The target is a YqgF/RNase H-like domain-containing protein from Actinomycetota, possibly just one domain of it.

Target sequence: MIVRSMLRGVRFGVDVGSVRIGVAKCDPDGMLATPLETIAAGQTAIPKIIDLIKEHAPIAVYVGNPLSLNGQVTQSTIEASEFALALVSAISSHPEIGEIEVRLIDERLSTVSAQRGLHEVGRTQKSSREVIDQAAAIIILEHALESEKRQGDFAGKEVVVEK

The site combines a helical face with neighboring strands and loops, and the binder is a helical minibinder of 78 residues.

Starting design: HLSRRQQNMILIVEVQQAFANRPGGVRTADDLLALLKEIFAETGVRDDPVAFGDLVDRFSAYALHRYGARDFRRRLQQ

A model of the two together, with the target as the first chain:
Amino acid sequence: MIVRSMLRGVRFGVDVGSVRIGVAKCDPDGMLATPLETIAAGQTAIPKIIDLIKEHAPIAVYVGNPLSLNGQVTQSTIEASEFALALVSAISSHPEIGEIEVRLIDERLSTVSAQRGLHEVGRTQKSSREVIDQAAAIIILEHALESEKRQGDFAGKEVVVEK
Amino acid sequence: HLSRRQQNMILIVEVQQAFANRPGGVRTADDLLALLKEIFAETGVRDDPVAFGDLVDRFSAYALHRYGARDFRRRLQQ
Repeated sequence: MIVRSMLRGVRFGVDVGSVRIGVAKCDPDGMLATPLETIAAGQTAIPKIIDLIKEHAPIAVYVGNPLSLNGQVTQSTIEASEFALALVSAISSHPEIGEIEVRLIDERLSTVSAQRGLHEVGRTQKSSREVIDQAAAIIILEHALESEKRQGDFAGKEVVVEK
Repeated sequence: HLSRRQQNMILIVEVQQAFANRPGGVRTADDLLALLKEIFAETGVRDDPVAFGDLVDRFSAYALHRYGARDFRRRLQQ
């Protein structure tokens, strides 16, 4: 059976941090992930993501799920899941935006933890910091794309808004 | 102090960012090759064999898929 993850389309990868949110995107065939934007966390984040969605028309948004190494929910886990729920709600309030999968990607199964360590090391250039801030989003997206190729379906766990 | 793996990742992401920030106009494999060679020279990524190899893999797969460019890996490594 062929599923939607076999369709062409841009995907986003999203790394939710307490101060900044990194966004990456891929080409329509899922072959190359690149940085898209770093946005401020907080009340302006969802409107900004909606603007990016309108501009790039992704078919899926993959949000990193930063569980602890032993699977426990942390404050970062709560922030990521709240962002994903708010995003699903916001997409549903914009009928001009088509159907978009919003999925949580388990970060324990990727190298994103090692990438986050780079943010704590001294850097000499501001532009390098912005690229490093987006690195986790790229890794999340790459992990999701690899999972899509292996399983023939959208990666991660579906985000469901309760009525 | 950065580990070797961390240094490789920084350089890979810097190249990806430079590619993402360039204006449109990459219509052919030749356009892509010229752009990537410019970025590689600017970043010095060729001096890091692990990072360079990773980027060659990524962009060769991309070029094959998007442009049908079967010889892109060899051209990029030159």

The binder's first helix runs from target Leu118 and Val121, past Val131 and Ala135, to the strand spanning Leu32 to Pro35. Its third helix meets target Asp27, Asp29, Met31, Leu32 and Glu142. All structures and outcomes here are computational predictions, untested in the laboratory.

## Ile12 to Arg

With Ile12 mutated to Arg in the binder's first helix, the variant far outperforms the starting design in silico. Isoleucine has no lasting contact with the target, whereas the longer, positively charged arginine forms a salt bridge with target Glu142. This pairing probably drives the gain, though binder Gln6 also picks up a hydrogen bond and His65 loses one. Arg12 is carried forward.

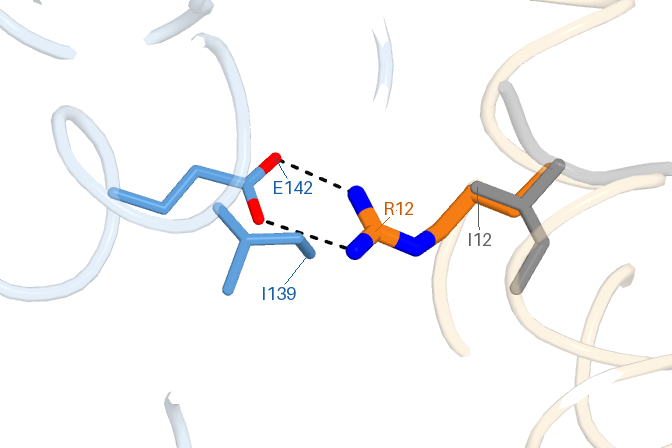
Ile12 to Arg beside target Ile139 and Glu142, with the old side chain gray, the new one orange and target residues blue. The close-ups each come from a single predicted structure, whose polar contacts are dashed; a bond that most other predictions lack is treated as absent in the text.

## Phe19 to Leu

Changing Phe19 to Leu, further along that helix, underperforms the best design so far by a wide margin. The phenyl ring rests against target Leu32 and Thr34, while leucine only grazes Leu32. A smaller hydrophobic side chain seems unable to cover this strand, so Phe19 stays.

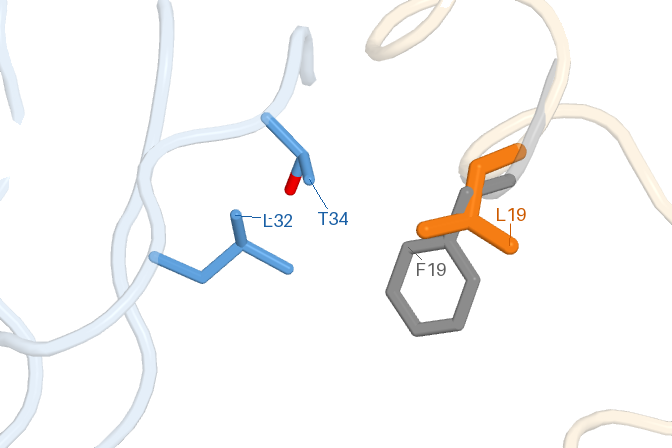
Phe19 to Leu, with target Leu32 and Thr34.

## Val13 to Ala, Gln16 to Leu and Arg74 to Glu

Together, Val13 to Ala, Gln16 to Leu and Arg74 to Glu outperform the best design so far in silico, and all three are kept. In the first helix, Ala13 retains contact with target Ala135 but lets go of Ile138. Leu16 trades glutamine's hydrogen bonds to target Glu142 and the Ala33 backbone for packing against Leu32, Thr34 and Ile138. Position 74, in the fourth helix, has no persistent target contact either way. A better nonpolar fit is plausible, but no single mutation can take the credit.

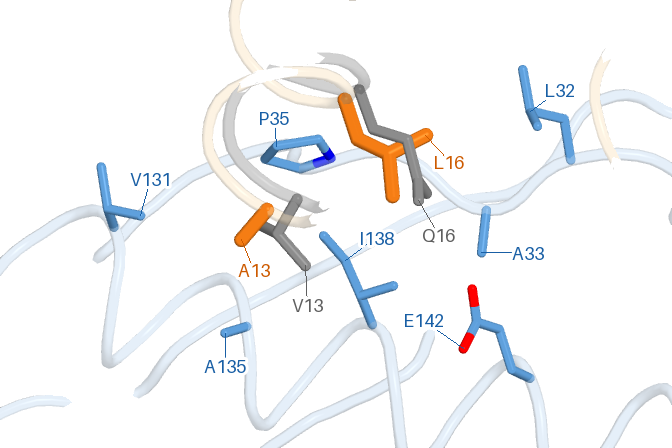
Gln16 to Leu and Val13 to Ala among target Leu32, Ala33, Ala135, Ile138 and Glu142.

## Arg5 to Leu

Mutating Arg5 to Leu, early in the first helix, leaves computed performance about level. Both side chains lie against target Ala114, and leucine also reaches Thr111. Binder Met9 and Glu14 lose some packing, which may offset the added contacts. The mutation is not adopted.

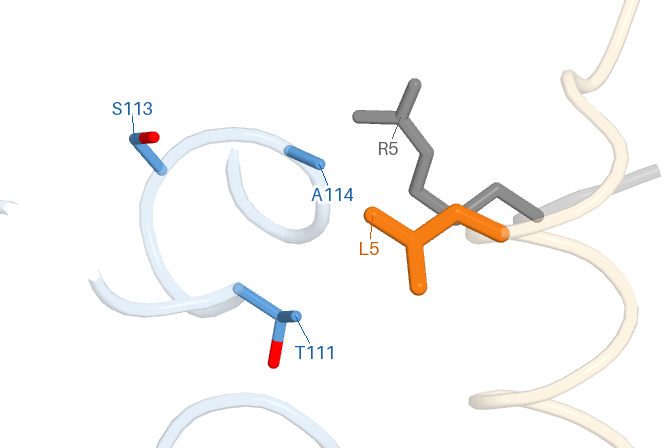
Arg5 to Leu near target Thr111, Ser113 and Ala114.

## Leu16 to His

The Leu16 to His variant underperforms heavily in silico. Histidine restores the hydrogen bond to the backbone of target Ala33 and still touches Ile138, but gives up Leu32 and Thr34. Nonpolar packing appears to be worth more here than that polar bond, and Leu16 remains.

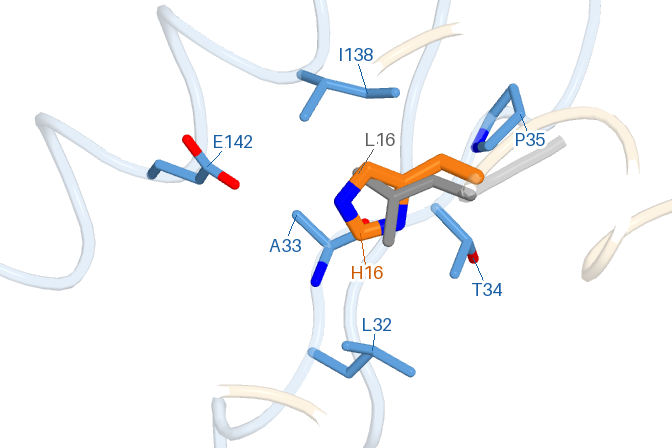
Leu16 to His, with target Leu32, Ala33, Thr34 and Ile138.

## Glu14 to Ser

Glu14 to Ser, also in the first helix, roughly matches the best design so far. Glutamate leans on target Val131, which the shorter serine hardly reaches, suggesting that this contact contributes little. Glu14 is retained.

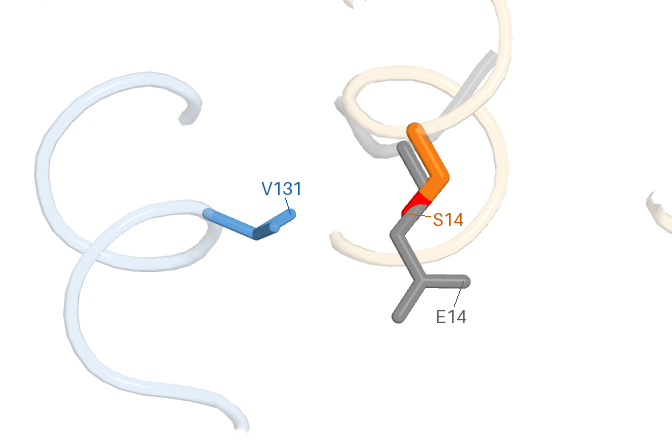
Glu14 to Ser beside target Val131.

## His65 to Asp

In the third helix, His65 to Asp outperforms the best design so far in silico and is carried forward. Aspartate loses histidine's hydrogen bond to target Asp29, keeps the packing against Asp29 and Met31, and forms a salt bridge with Arg4. Binder Tyr62 also gains contact with target Met31. These gains apparently outweigh the cost of bringing a negative charge near target Asp27 and Asp29.

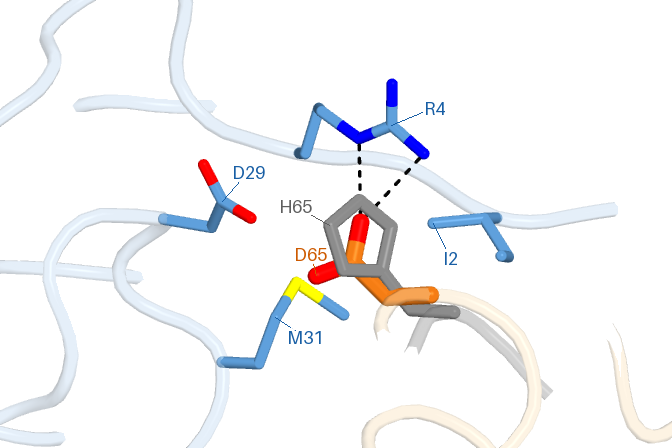
His65 to Asp among target Ile2, Arg4, Asp29 and Met31.

## Gln17 to Val

With Gln17 changed to Val in the first helix, the design underperforms sharply in silico. Glutamine lies against target Pro35 and Val131, whereas valine meets Gln134 and Ala135 in a shifted pose. The binder's N-terminal end loses contacts with target Ala114, Leu118 and Val121 and finds others at Leu109, His143 and Glu146. The longer glutamine may help hold the helix in register, and it stays.

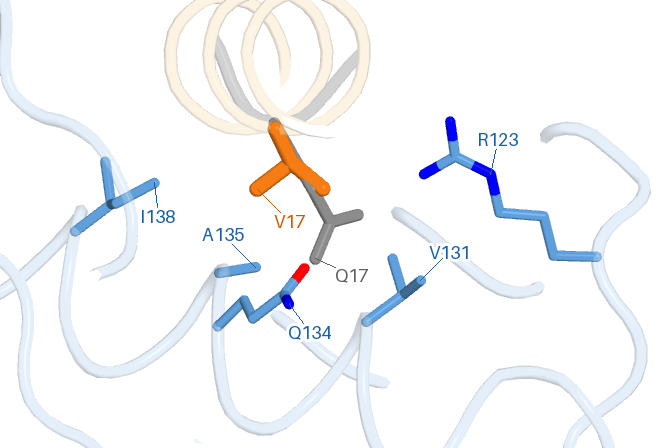
Gln17 to Val near target Val131, Gln134 and Ala135, with the old binder overlaid on the new pose.

## Phe59 to Tyr

Phe59 to Tyr, in the third helix, greatly underperforms in silico and is dropped. Phenylalanine sits against target Leu32, but the tyrosine variant cannot be placed reliably on the target. The added hydroxyl may be hard to accommodate in a nonpolar spot, though there are no dependable contacts to confirm this.

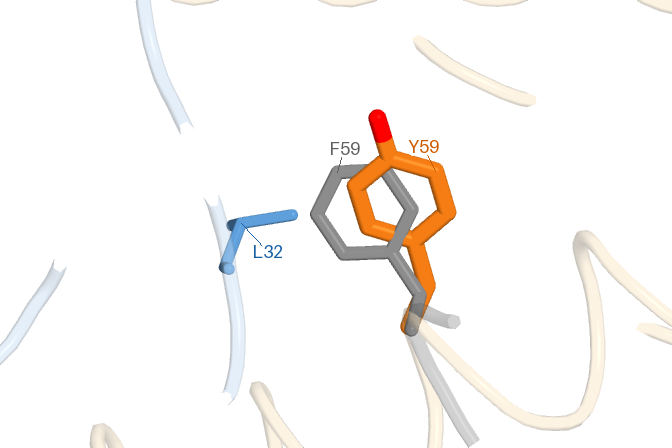
Phe59 to Tyr beside target Leu32.

## Leu16 to Tyr

The variant carrying Leu16 to Tyr far underperforms the best design so far. Leucine fits against target Leu32 and Ile138, while tyrosine leaves the modelled binding mode uncertain. Taken with the histidine result, this suggests that rigid rings bearing polar groups suit the space poorly. Leu16 is kept.

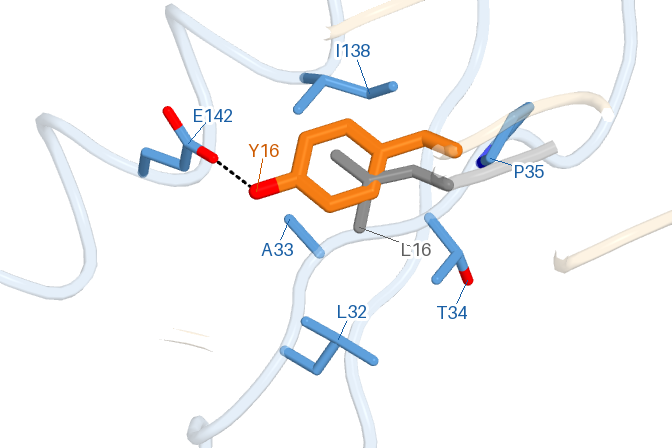
Leu16 to Tyr, with target Leu32, Thr34 and Ile138.

## Arg12 to Asn

Mutating Arg12 to Asn makes the design underperform markedly in silico. The short, neutral asparagine loses the salt bridge to target Glu142 and finds no stable replacement, while binder Leu2, Arg5 and Met9 lose packing contacts. Both isoleucine and asparagine fare much worse than arginine, which supports the importance of the charge pair. Arg12 stays.

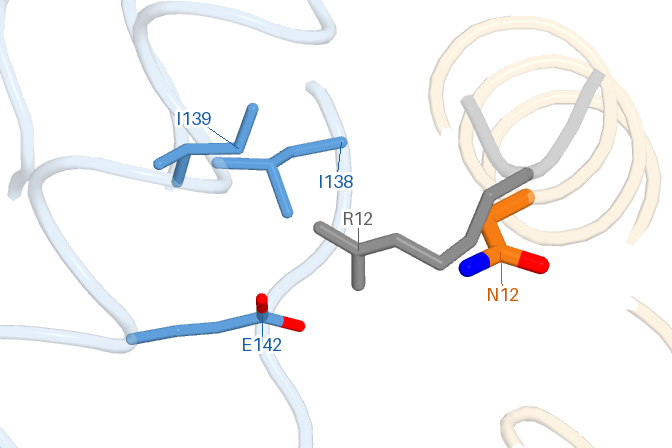
Arg12 to Asn near target Ile138, Ile139 and Glu142.

## Arg5 to Ser

Arg5 to Ser makes no appreciable difference in silico and is not taken up. Serine only brushes target Ala114, where arginine packs against it. With arginine, leucine and serine performing alike, position 5 looks permissive.

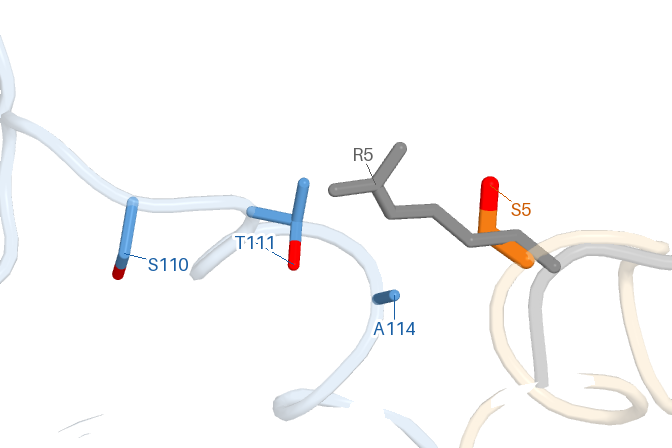
Arg5 to Ser near target Ser110, Thr111 and Ala114.

## Arg58 to Pro, Phe59 to His and Asp65 to Val

Combining Arg58 to Pro, Phe59 to His and Asp65 to Val underperforms severely in silico, and none is kept. The existing residues tie the third helix to target Glu142, Leu32 and Arg4, respectively, while the variant has no trustworthy placement. Proline could disrupt the helix, histidine adds polarity at a hydrophobic contact, and valine cannot form a salt bridge, but their effects cannot be separated.

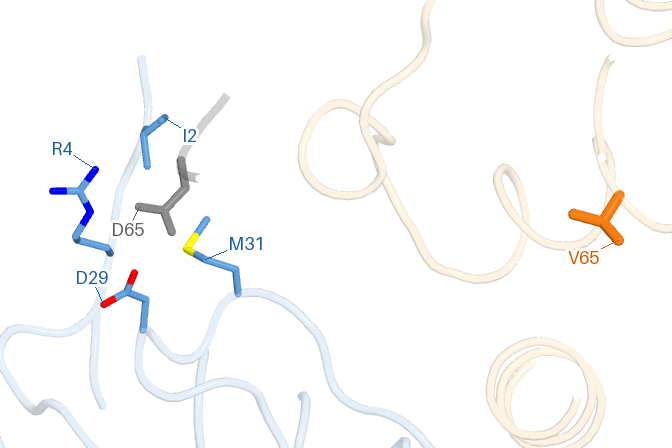
Asp65 to Val near target Ile2, Arg4, Asp29 and Met31, with the variant overlaid on the earlier design's pose.

## Gln6 to Tyr, Ala20 to Met and Tyr62 to Ile

A variant with Gln6 to Tyr, Ala20 to Met and Tyr62 to Ile underperforms in silico and is set aside. Position 6 exchanges packing on target Leu118 for packing and hydrogen bonds with Gln115 and His119. Met20 touches target Thr34 as alanine does, and Ile62 keeps target Met31 and Leu32 but loses Asp27. Binder Arg66 gains a salt bridge to that aspartate, while Leu2, Arg5 and Met9 lose contacts with the helical face. Those losses may outweigh the gains, but the responsible mutation is unclear.

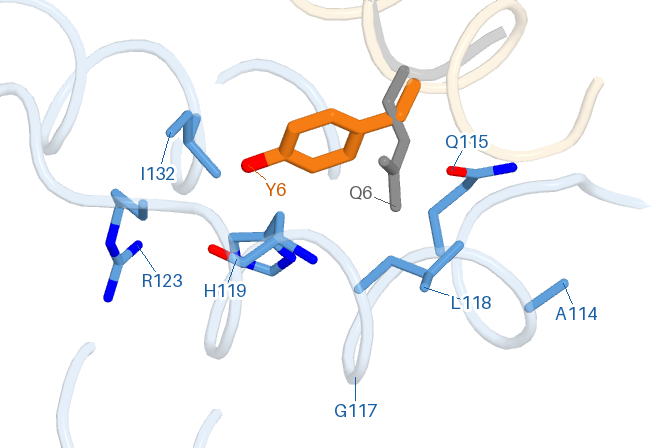
Gln6 to Tyr among target Gln115, Leu118 and His119.

## Gln6 to Glu, Gln7 to Arg and Asp65 to Asn

Gln6 to Glu, Gln7 to Arg and Asp65 to Asn together perform on a par with the best design so far, which stays unchanged. Position 6 goes from packing on target Leu118 to skimming it, and position 7 makes no sustained contact in either form. Asn65 keeps target Met31 but loses both the Arg4 salt bridge and the repulsion from Asp27 and Asp29. These effects may cancel, though the accompanying mutations leave that uncertain.

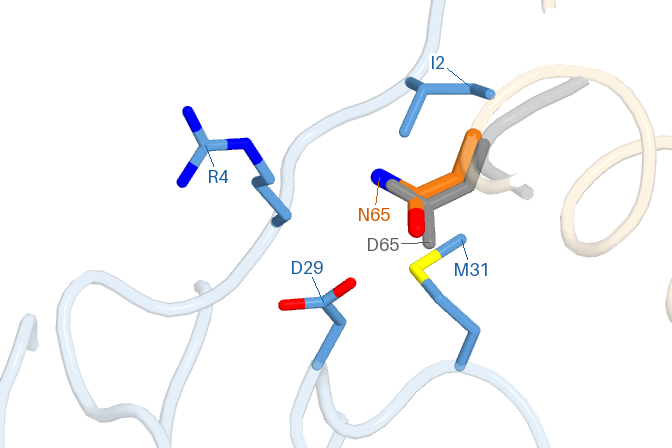
Asp65 to Asn among target Ile2, Arg4, Asp29 and Met31.

The best design overall carries Ile12 to Arg, Val13 to Ala, Gln16 to Leu, His65 to Asp and Arg74 to Glu. It far outperforms the starting design in silico, and its interface is predicted with confidence.

Final design: HLSRRQQNMILRAEVLQAFANRPGGVRTADDLLALLKEIFAETGVRDDPVAFGDLVDRFSAYALDRYGARDFRERLQQ

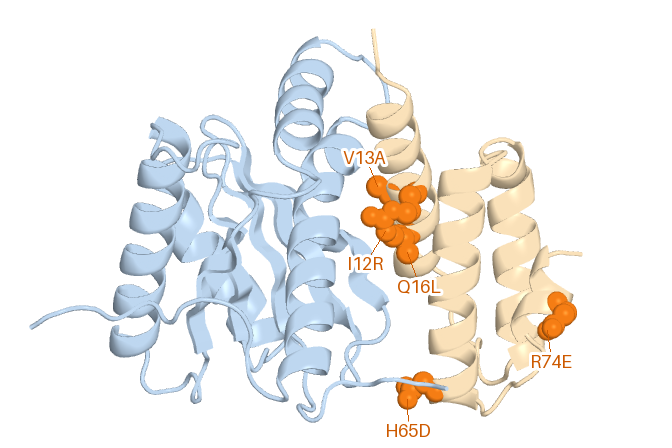
The final complex, with the target pale blue, the binder pale orange and side chains that differ from the start as orange spheres.

The predictions favor a binder that covers the target's Leu32 strand with nonpolar side chains and pairs a long, positive side chain with target Glu142. That means Leu16, Phe19 and Phe59 for the packing, Arg12 for the salt bridge, and Gln17 spanning target Pro35 and Val131. At binder position 65, aspartate is preferred to histidine, though asparagine may serve too. Alanine is compatible with position 13, and positions 5 and 14 tolerate the substitutions tried. The predictions argue against isoleucine or asparagine at 12, histidine or tyrosine at 16, valine at 17, shrinking Phe19 to leucine, and adding a hydroxyl to Phe59.